The target was the bacterial twitching motility protein PilT.

Target sequence: MFVKAIVGRKGSGKTPIMLDQVESLANDKDSNIVFIEYGKTVDRILPHSVRLIDITEYPVRGYGQLIAFLAGMNAKDYDISHIFIDSLLKIADDYDRDHLDEFLLSLEKFAQRADVEITISISADRQDMTEESLRFLER

Starting nanobody, numbered sequentially along the chain and not by an antibody scheme: QLQLVESGGGLVQAGGSMRLSCAASGFIEYAEMGWHRQAPGKQRELVAKILLGFINYDDSVKGRFTISRDNTKNTVYLQMNSLKVEDTAVYYCAAFEAIGLKFEYYWGQGTQVTVSS

The predicted pose of the binder on its target:
């Protein structure tokens, strides 16, 4: 799978885990990494190869427009190898579980076609997720 | 620049059906495509939107209207069933597309739909 999800309650350490993965990837080779945040929440210095994007600076609302945003970046920068998306549910402003399932399936299709690995964070209890969404969990 | 051309509008009796088409001048697979309408004296409002398999409808048309698309023809459709006089409006095709970090909004010229009682 090209899409992986980190799931946990608010404050469970999802962002630090994602940032540790970003730093490891940047150290191993000259990767082209995009990290998408909701607001200016990153408080550490990242490697210069990492592009940090605050999605709140753009008119992106909901799952559909988020995918359109990713497709636009990929069309102009085909060298992007990894995308990290923090706070997915805040970006989407949509807490419907079936909408999340459809988004994850659509995102996986996009990621495979673009040859981009995508890691997302989801503030949720695992018990509240569908079986389809749980297939995307990072172990 | 993406150009959008609507067709399929016209006069229909209440309870009837009509299918609108929107032909795009370019690739639409990752564009958020939608239909909006504007009734006389009212503001333009969203009717339906689609990106990949992700679809949203306005509550006033749920169960009556269906949005779909054919990426090989760069065309978006709006199937309208059980039409009401209140559906009378100019229907506009719209596209939201991002290229790099630039956002582009494209609108068609509109097609009139008139529902008679």
């Amino acid at each position: 799978m090209f899409v992986k999800a980190i799931v946990g309650r608010k404050g469970s350490g999802k962002t630090p885990i994602m940032l540790d993965q970003v730093e490891s990837l940047a150290n191993d080779k000259d990767s082209n990494i995009v990290f998408i945040e909701y607001g200016k929440t990153v408080d550490r210095i990242l490697p210069h190869s990492v592009r940090l994007i605050d999605i709140t600076e753009y008119p992106v609302r909901g799952y559909g427009q988020l995918i359109a945003f990713l497709a636009g970046m990929n069309a102009k920068d085909y060298d992007i190898s990894h995308i990290f998306i923090d706070s997915l549910l805040k970006i989407a402003d949509d807490y419907d579980r079936d909408h999340l399932d459809e988004f994850l399936l659509s995102l996986e299709k996009f990621a495979q076609r673009a040859d981009v690995e995508i890691t997302i964070s989801i503030s949720a209890d695992r018990q509240d997720m569908t079986e389809e969404s749980l297939r995307f969990l990072e172990r | 620049q993406l150009q959008l051309v609507e067709s399929g509008g016209g006069l229909v009796q209440a309870g009837g059906s009509m299918r609108l088409s929107c032909a795009a001048s370019g690739f639409i697979e990752y564009a958020e495509m939608g239909w909006h309408r504007q009734a006389p004296g009212k503001q333009r409002e969203l009717v339906a939107k689609i990106l990949l398999g992700f679809i949203n409808y306005d509550d006033s048309v749920k169960g009556r209207f269906t949005i779909s698309r054919d990426n090989t023809k760069n065309t978006v459709y709006l199937q309208m069933n059980s039409l009401k006089v209140e559906d009378t409006a100019v229907y506009y095709c719209a596209a939201f597309e991002a290229i790099g970090l630039k956002f582009e909004y494209y609108w068609g010229q509109g097609t009139q739909v008139t529902v008679s009682s």

Every structure and binding outcome described here was computed, and none was measured.

The first variant put arginine in place of the binder's Tyr30, a CDR1 residue that rested against target Ala71 and Phe110. With this edit, the binder was predicted to bind far worse than the starting design, which remained the template. The variant could not be placed on PilT with confidence. A flexible, charged side chain was probably a poor substitute for a ring on this nonpolar patch.

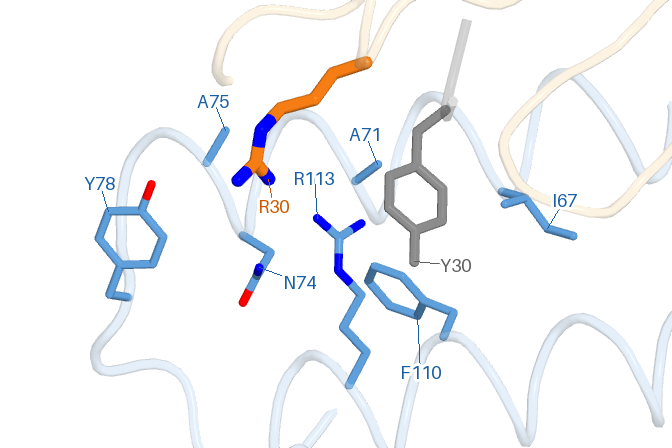
Arginine (orange) in place of the binder's Tyr30 (gray), with target residues including Ala71, Phe110 and Arg113 in blue. In every panel, a dashed line is a polar contact in that particular model; some don't hold up in repeat predictions, and the text doesn't count them.

Aspartate was then tried in place of Leu52, which touched target Ile67 from CDR2. In silico, the edit lowered affinity sharply. No reliable bound arrangement emerged, likely because a carboxylate is costly to strip of water and gains little from an isoleucine in return.

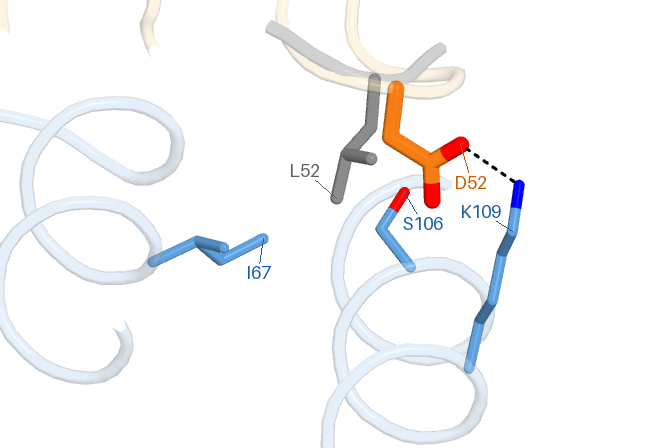
Aspartate in place of Leu52, with target Ile67, Ser106 and Lys109.

Next came valine in place of Gly53, a CDR2 residue that only grazed target Glu102 and Ser106. Under this edit, predicted affinity moved upward, and the variant became the template. Val53 packed against Glu102, and the binder's Leu51 gained a contact with target Gln65. A compact side chain seemed to fill space that glycine had left empty.

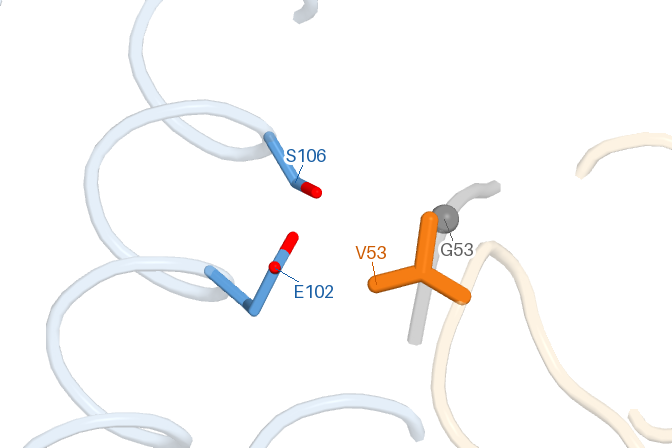
Valine in place of Gly53, with target Glu102 and Ser106.

In CDR3, glycine went in place of Phe103, whose ring lay against target Tyr58, Pro59, Val60 and Phe69. The complex was predicted to form far less readily, and the edit was dropped. The binder's position became uncertain. Removing the ring presumably left this largely hydrophobic patch uncovered and may also have loosened the loop.

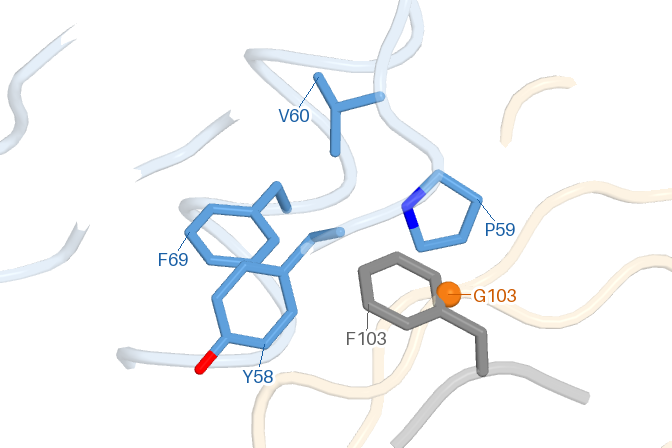
Glycine in place of Phe103, with target Tyr58, Pro59, Val60 and Phe69.

Another variant carried arginine in place of Val53, the template's contact with target Glu102. With arginine there, the binder was expected to bind much worse, so valine stayed. There was no trustworthy model of the complex to inspect. Although arginine can pair with glutamate, the site may have had room only for a short side chain.

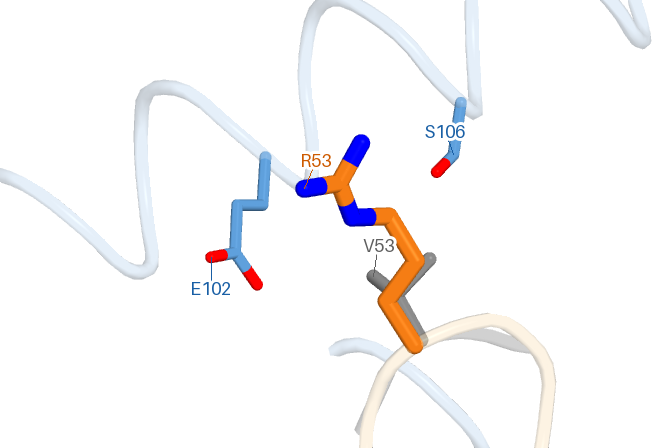
Arginine in place of Val53, with target Glu102 and Ser106.

Isoleucine was put in place of Gly100, where the CDR3 backbone formed a hydrogen bond with the backbone of target Gly72. Computed affinity fell steeply, and the template kept its glycine. The hydrogen bond was gone, and Ile100 merely brushed target Gly72, Ala75 and Lys76. The binder's Leu51, Leu101 and Phe103 also lost contact with target Ala68, Tyr58 and Val60, respectively. The branched side chain probably held the backbones apart and shifted the wider interface.

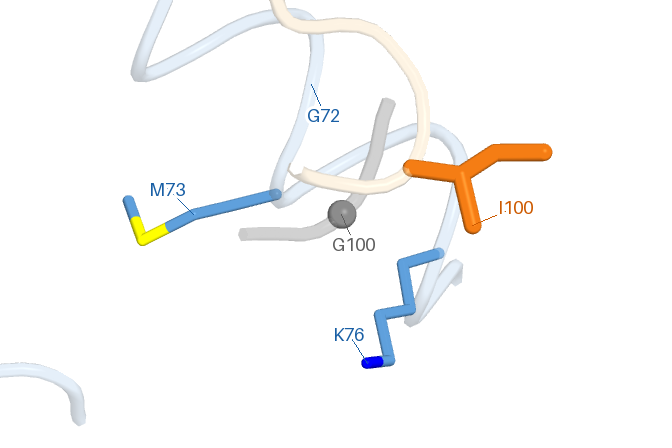
Isoleucine in place of Gly100, with target Gly72, Met73 and Lys76.

One position earlier, valine went in place of Ile99, which leaned on target Lys76. Under this edit, modelled affinity hardly moved, and the template was unchanged. Val99 still reached Lys76, although the binder's Leu51 lost its contact with target Ala68. The extra carbon of isoleucine apparently contributed little.

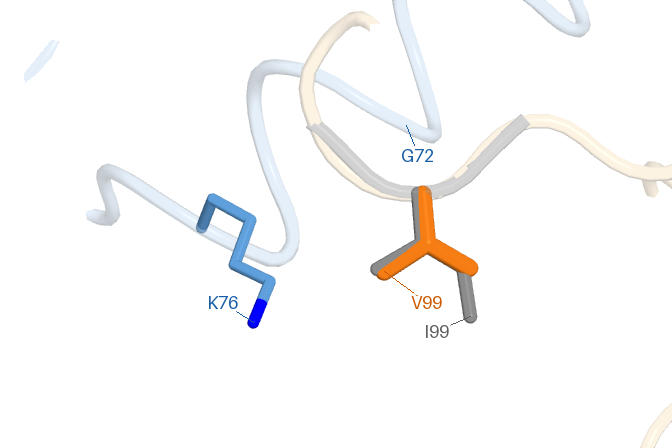
Valine in place of Ile99, with target Gly72 and Lys76.

The following variant had arginine in place of Gly100, the backbone partner of target Gly72. Its complex was expected to form much less readily, and it was set aside. Arg100 lay against target Lys76 without the backbone hydrogen bond, while the binder's Leu51 came away from target Gln65 and Ala68. Two very different side chains had now cost the same bond, suggesting that this close approach depended on glycine's small size or backbone freedom.

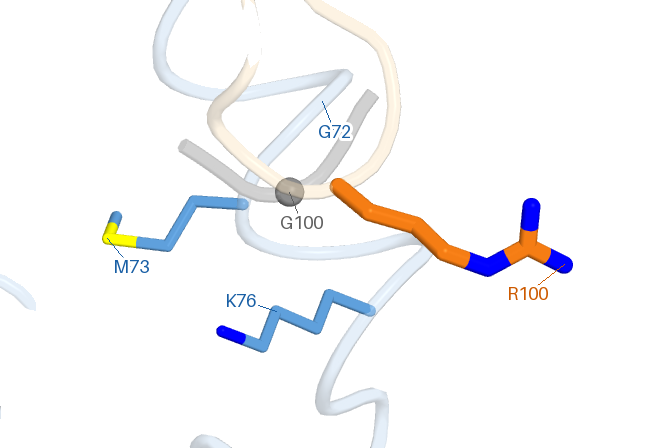
Arginine in place of Gly100, with target Gly72, Met73 and Lys76.

Back in CDR1, phenylalanine was tried in place of Tyr30, which in this template touched target Ile67, Ala71 and Phe110. With this edit, the binder was predicted to bind far worse, and tyrosine was retained. No dependable binding geometry was found, even though only a hydroxyl had been removed. A ring alone appeared insufficient, but the contacts did not explain why, since Tyr30 had shown no hydrogen bond to the target.

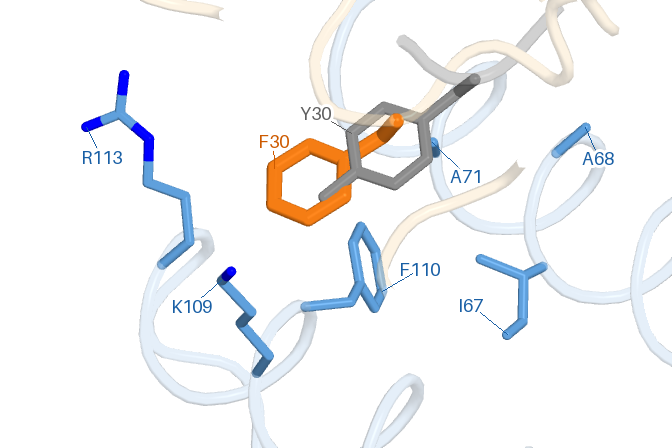
Phenylalanine in place of Tyr30, with target residues including Ile67, Ala71 and Phe110.

Threonine then went in place of Glu32, a CDR1 residue that both hydrogen-bonded to target Gln65 and rested against it. In silico, the edit caused a large loss of affinity, and it was not kept. The binder had no well-defined position on the target. Threonine can form hydrogen bonds too, but it was probably too short to reach the glutamine's amide.

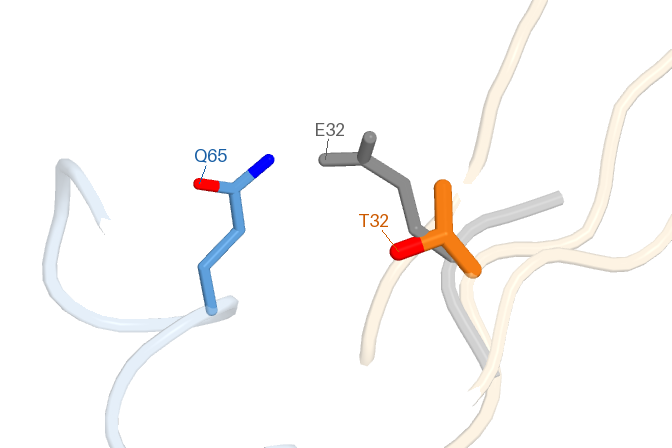
Threonine in place of Glu32, with target Gln65.

The next edit was tryptophan in place of Phe103, over target Tyr58, Pro59, Val60 and Phe69. Predicted affinity rose, and this variant, which also carried Val53, became the template. Trp103 kept the contacts with Pro59, Val60 and Phe69, gave up Tyr58, and reached target Gln65 and Ala68. The larger ring system likely covered more of the surface between the target's loop and the adjoining helix.

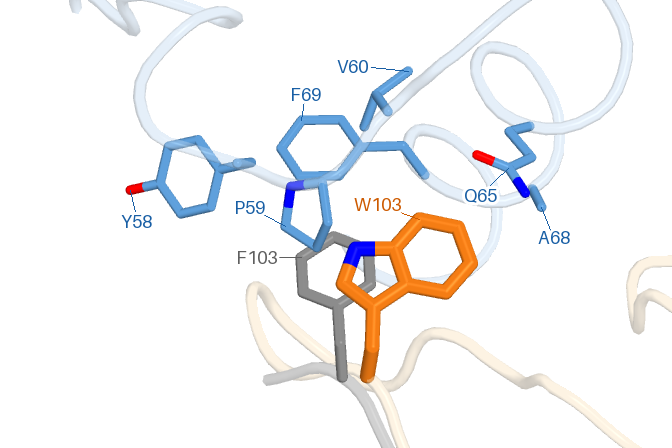
Tryptophan in place of Phe103, with target Tyr58, Pro59, Val60, Gln65, Ala68 and Phe69.

In CDR2, threonine was put in place of Leu51, which sat against Gly64, Gln65 and Ala68 on that target helix. The complex was predicted to form far less readily, so leucine stayed. The modelled arrangement was too uncertain to give contacts. Glycine and alanine leave a shallow spot on a helix face, which leucine plausibly filled better than the shorter, more polar threonine.

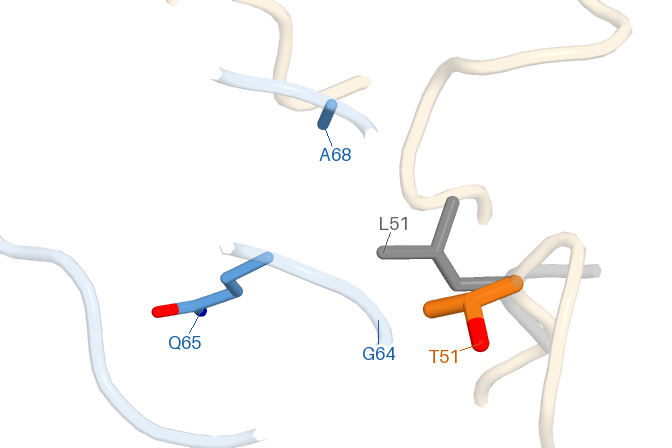
Threonine in place of Leu51, with target Gly64, Gln65 and Ala68.

Leucine was tried in place of Trp103, which covered target Pro59, Val60, Gln65, Ala68 and Phe69. With leucine there, the binder was expected to bind much worse, and the template kept tryptophan. Leu103 touched target Tyr58, Pro59 and Phe69. The binder's Phe96 picked up target Gln65, but its Leu51 lost both Gln65 and Ala68. Taken with the earlier variants at this position, the result suggested that the site favored a broad aromatic surface over hydrophobicity alone.

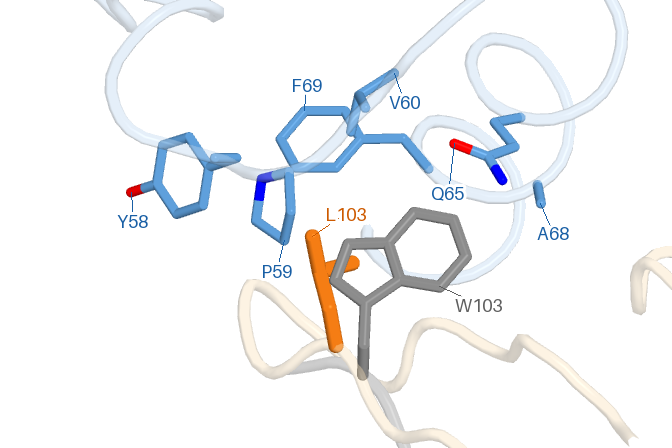
Leucine in place of Trp103, with target Tyr58, Pro59, Val60, Gln65, Ala68 and Phe69.

Elsewhere in CDR3, tyrosine went in place of Ala98, which made only glancing contact with target Ala68, Phe69 and Gly72. In silico, the edit raised affinity, and it joined Val53 and Trp103 in the template. Tyr98 packed against target Pro59, Val60, Ala68 and Phe69, and formed hydrogen bonds with target Gln65 and the backbone of Pro59. Its neighbors in the binder adjusted: Phe96 reached Pro59, while Trp103 gained target Tyr58 and left Val60, Gln65 and Ala68. Tyrosine probably suited the site because it offered a ring to the nonpolar surface and a hydroxyl to the polar groups beside it.

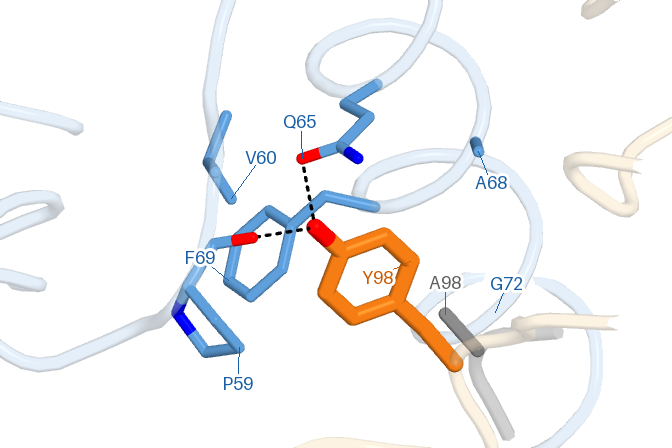
Tyrosine in place of Ala98, with target Pro59, Val60, Gln65, Ala68, Phe69 and Gly72.

Aspartate was put in place of Asn56, a CDR2 residue with no consistent contact on the target. Under this edit, predicted affinity stayed about level, and the template kept asparagine. Asp56 made no lasting contact either, so the added charge probably lay too far from PilT to matter.

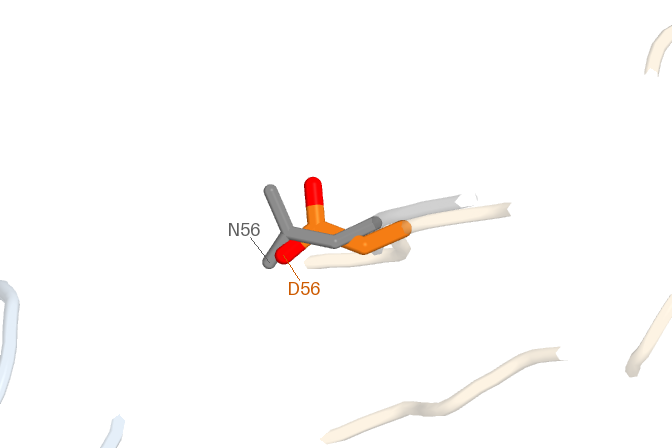
Aspartate in place of Asn56, with no target residue near enough to be drawn.

Glycine was tried in place of Tyr98, which lay on target Pro59, Val60, Ala68 and Phe69 and hydrogen-bonded to Gln65 and the Pro59 backbone. The complex was expected to form much less readily, and tyrosine remained. Gly98 only skimmed target Gly72. The binder's Trp103 gained contacts with Val60, Ala68 and Phe69, while its Phe96 lost Pro59. Tryptophan thus covered some of the vacated surface, but apparently could not make up for the tyrosine's packing and hydrogen bonds.

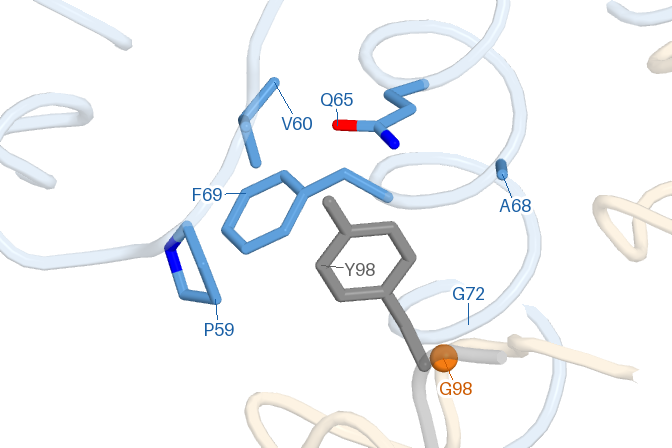
Glycine in place of Tyr98, with target Pro59, Val60, Gln65, Ala68, Phe69 and Gly72.

The best design overall carried valine in place of Gly53, tyrosine in place of Ala98 and tryptophan in place of Phe103. It was predicted to bind far better than the starting nanobody, and its interface was modelled with confidence.

Final sequence: QLQLVESGGGLVQAGGSMRLSCAASGFIEYAEMGWHRQAPGKQRELVAKILLVFINYDDSVKGRFTISRDNTKNTVYLQMNSLKVEDTAVYYCAAFEYIGLKWEYYWGQGTQVTVSS

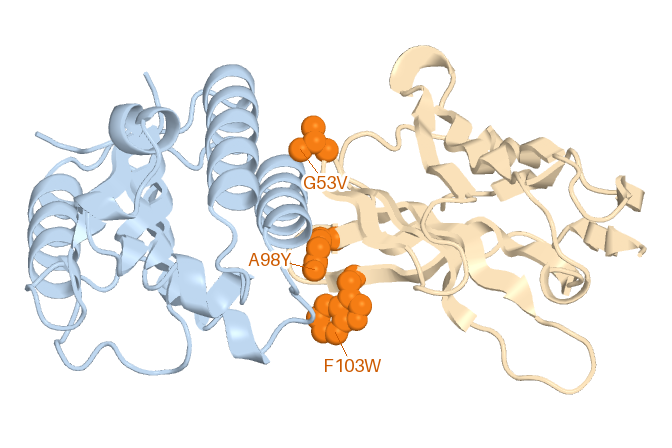
The whole final complex, with the target in pale blue, the binder in pale orange and the side chains that differ from the start as orange spheres.

The predictions favored a binder that covered PilT's loop from Tyr58 to Val60 and the helix face from Gly64 to Met73. In the binder's CDR3, that meant large aromatic side chains, with tyrosine at 98 for both packing and hydrogen bonding and tryptophan at 103, along with glycine at 100 for the backbone bond to target Gly72. In CDR2, it meant leucines at 51 and 52 against the helix and a compact valine at 53 beside target Glu102. In CDR1, it meant tyrosine at 30, where even phenylalanine fell far short, and glutamate at 32 to reach target Gln65.

The binder's Glu29 formed a salt bridge with target Arg113, and its Phe54, Phe96 and Leu101 added packing, but none was edited, so their importance remained untested. Binder positions 56 and 99 each tolerated a conservative edit without predicted gain. The predictions weighed against charged side chains at binder positions 30, 52 and 53, bulk at 100, threonine at 32 or 51, and the loss of the aromatic rings at 98 and 103.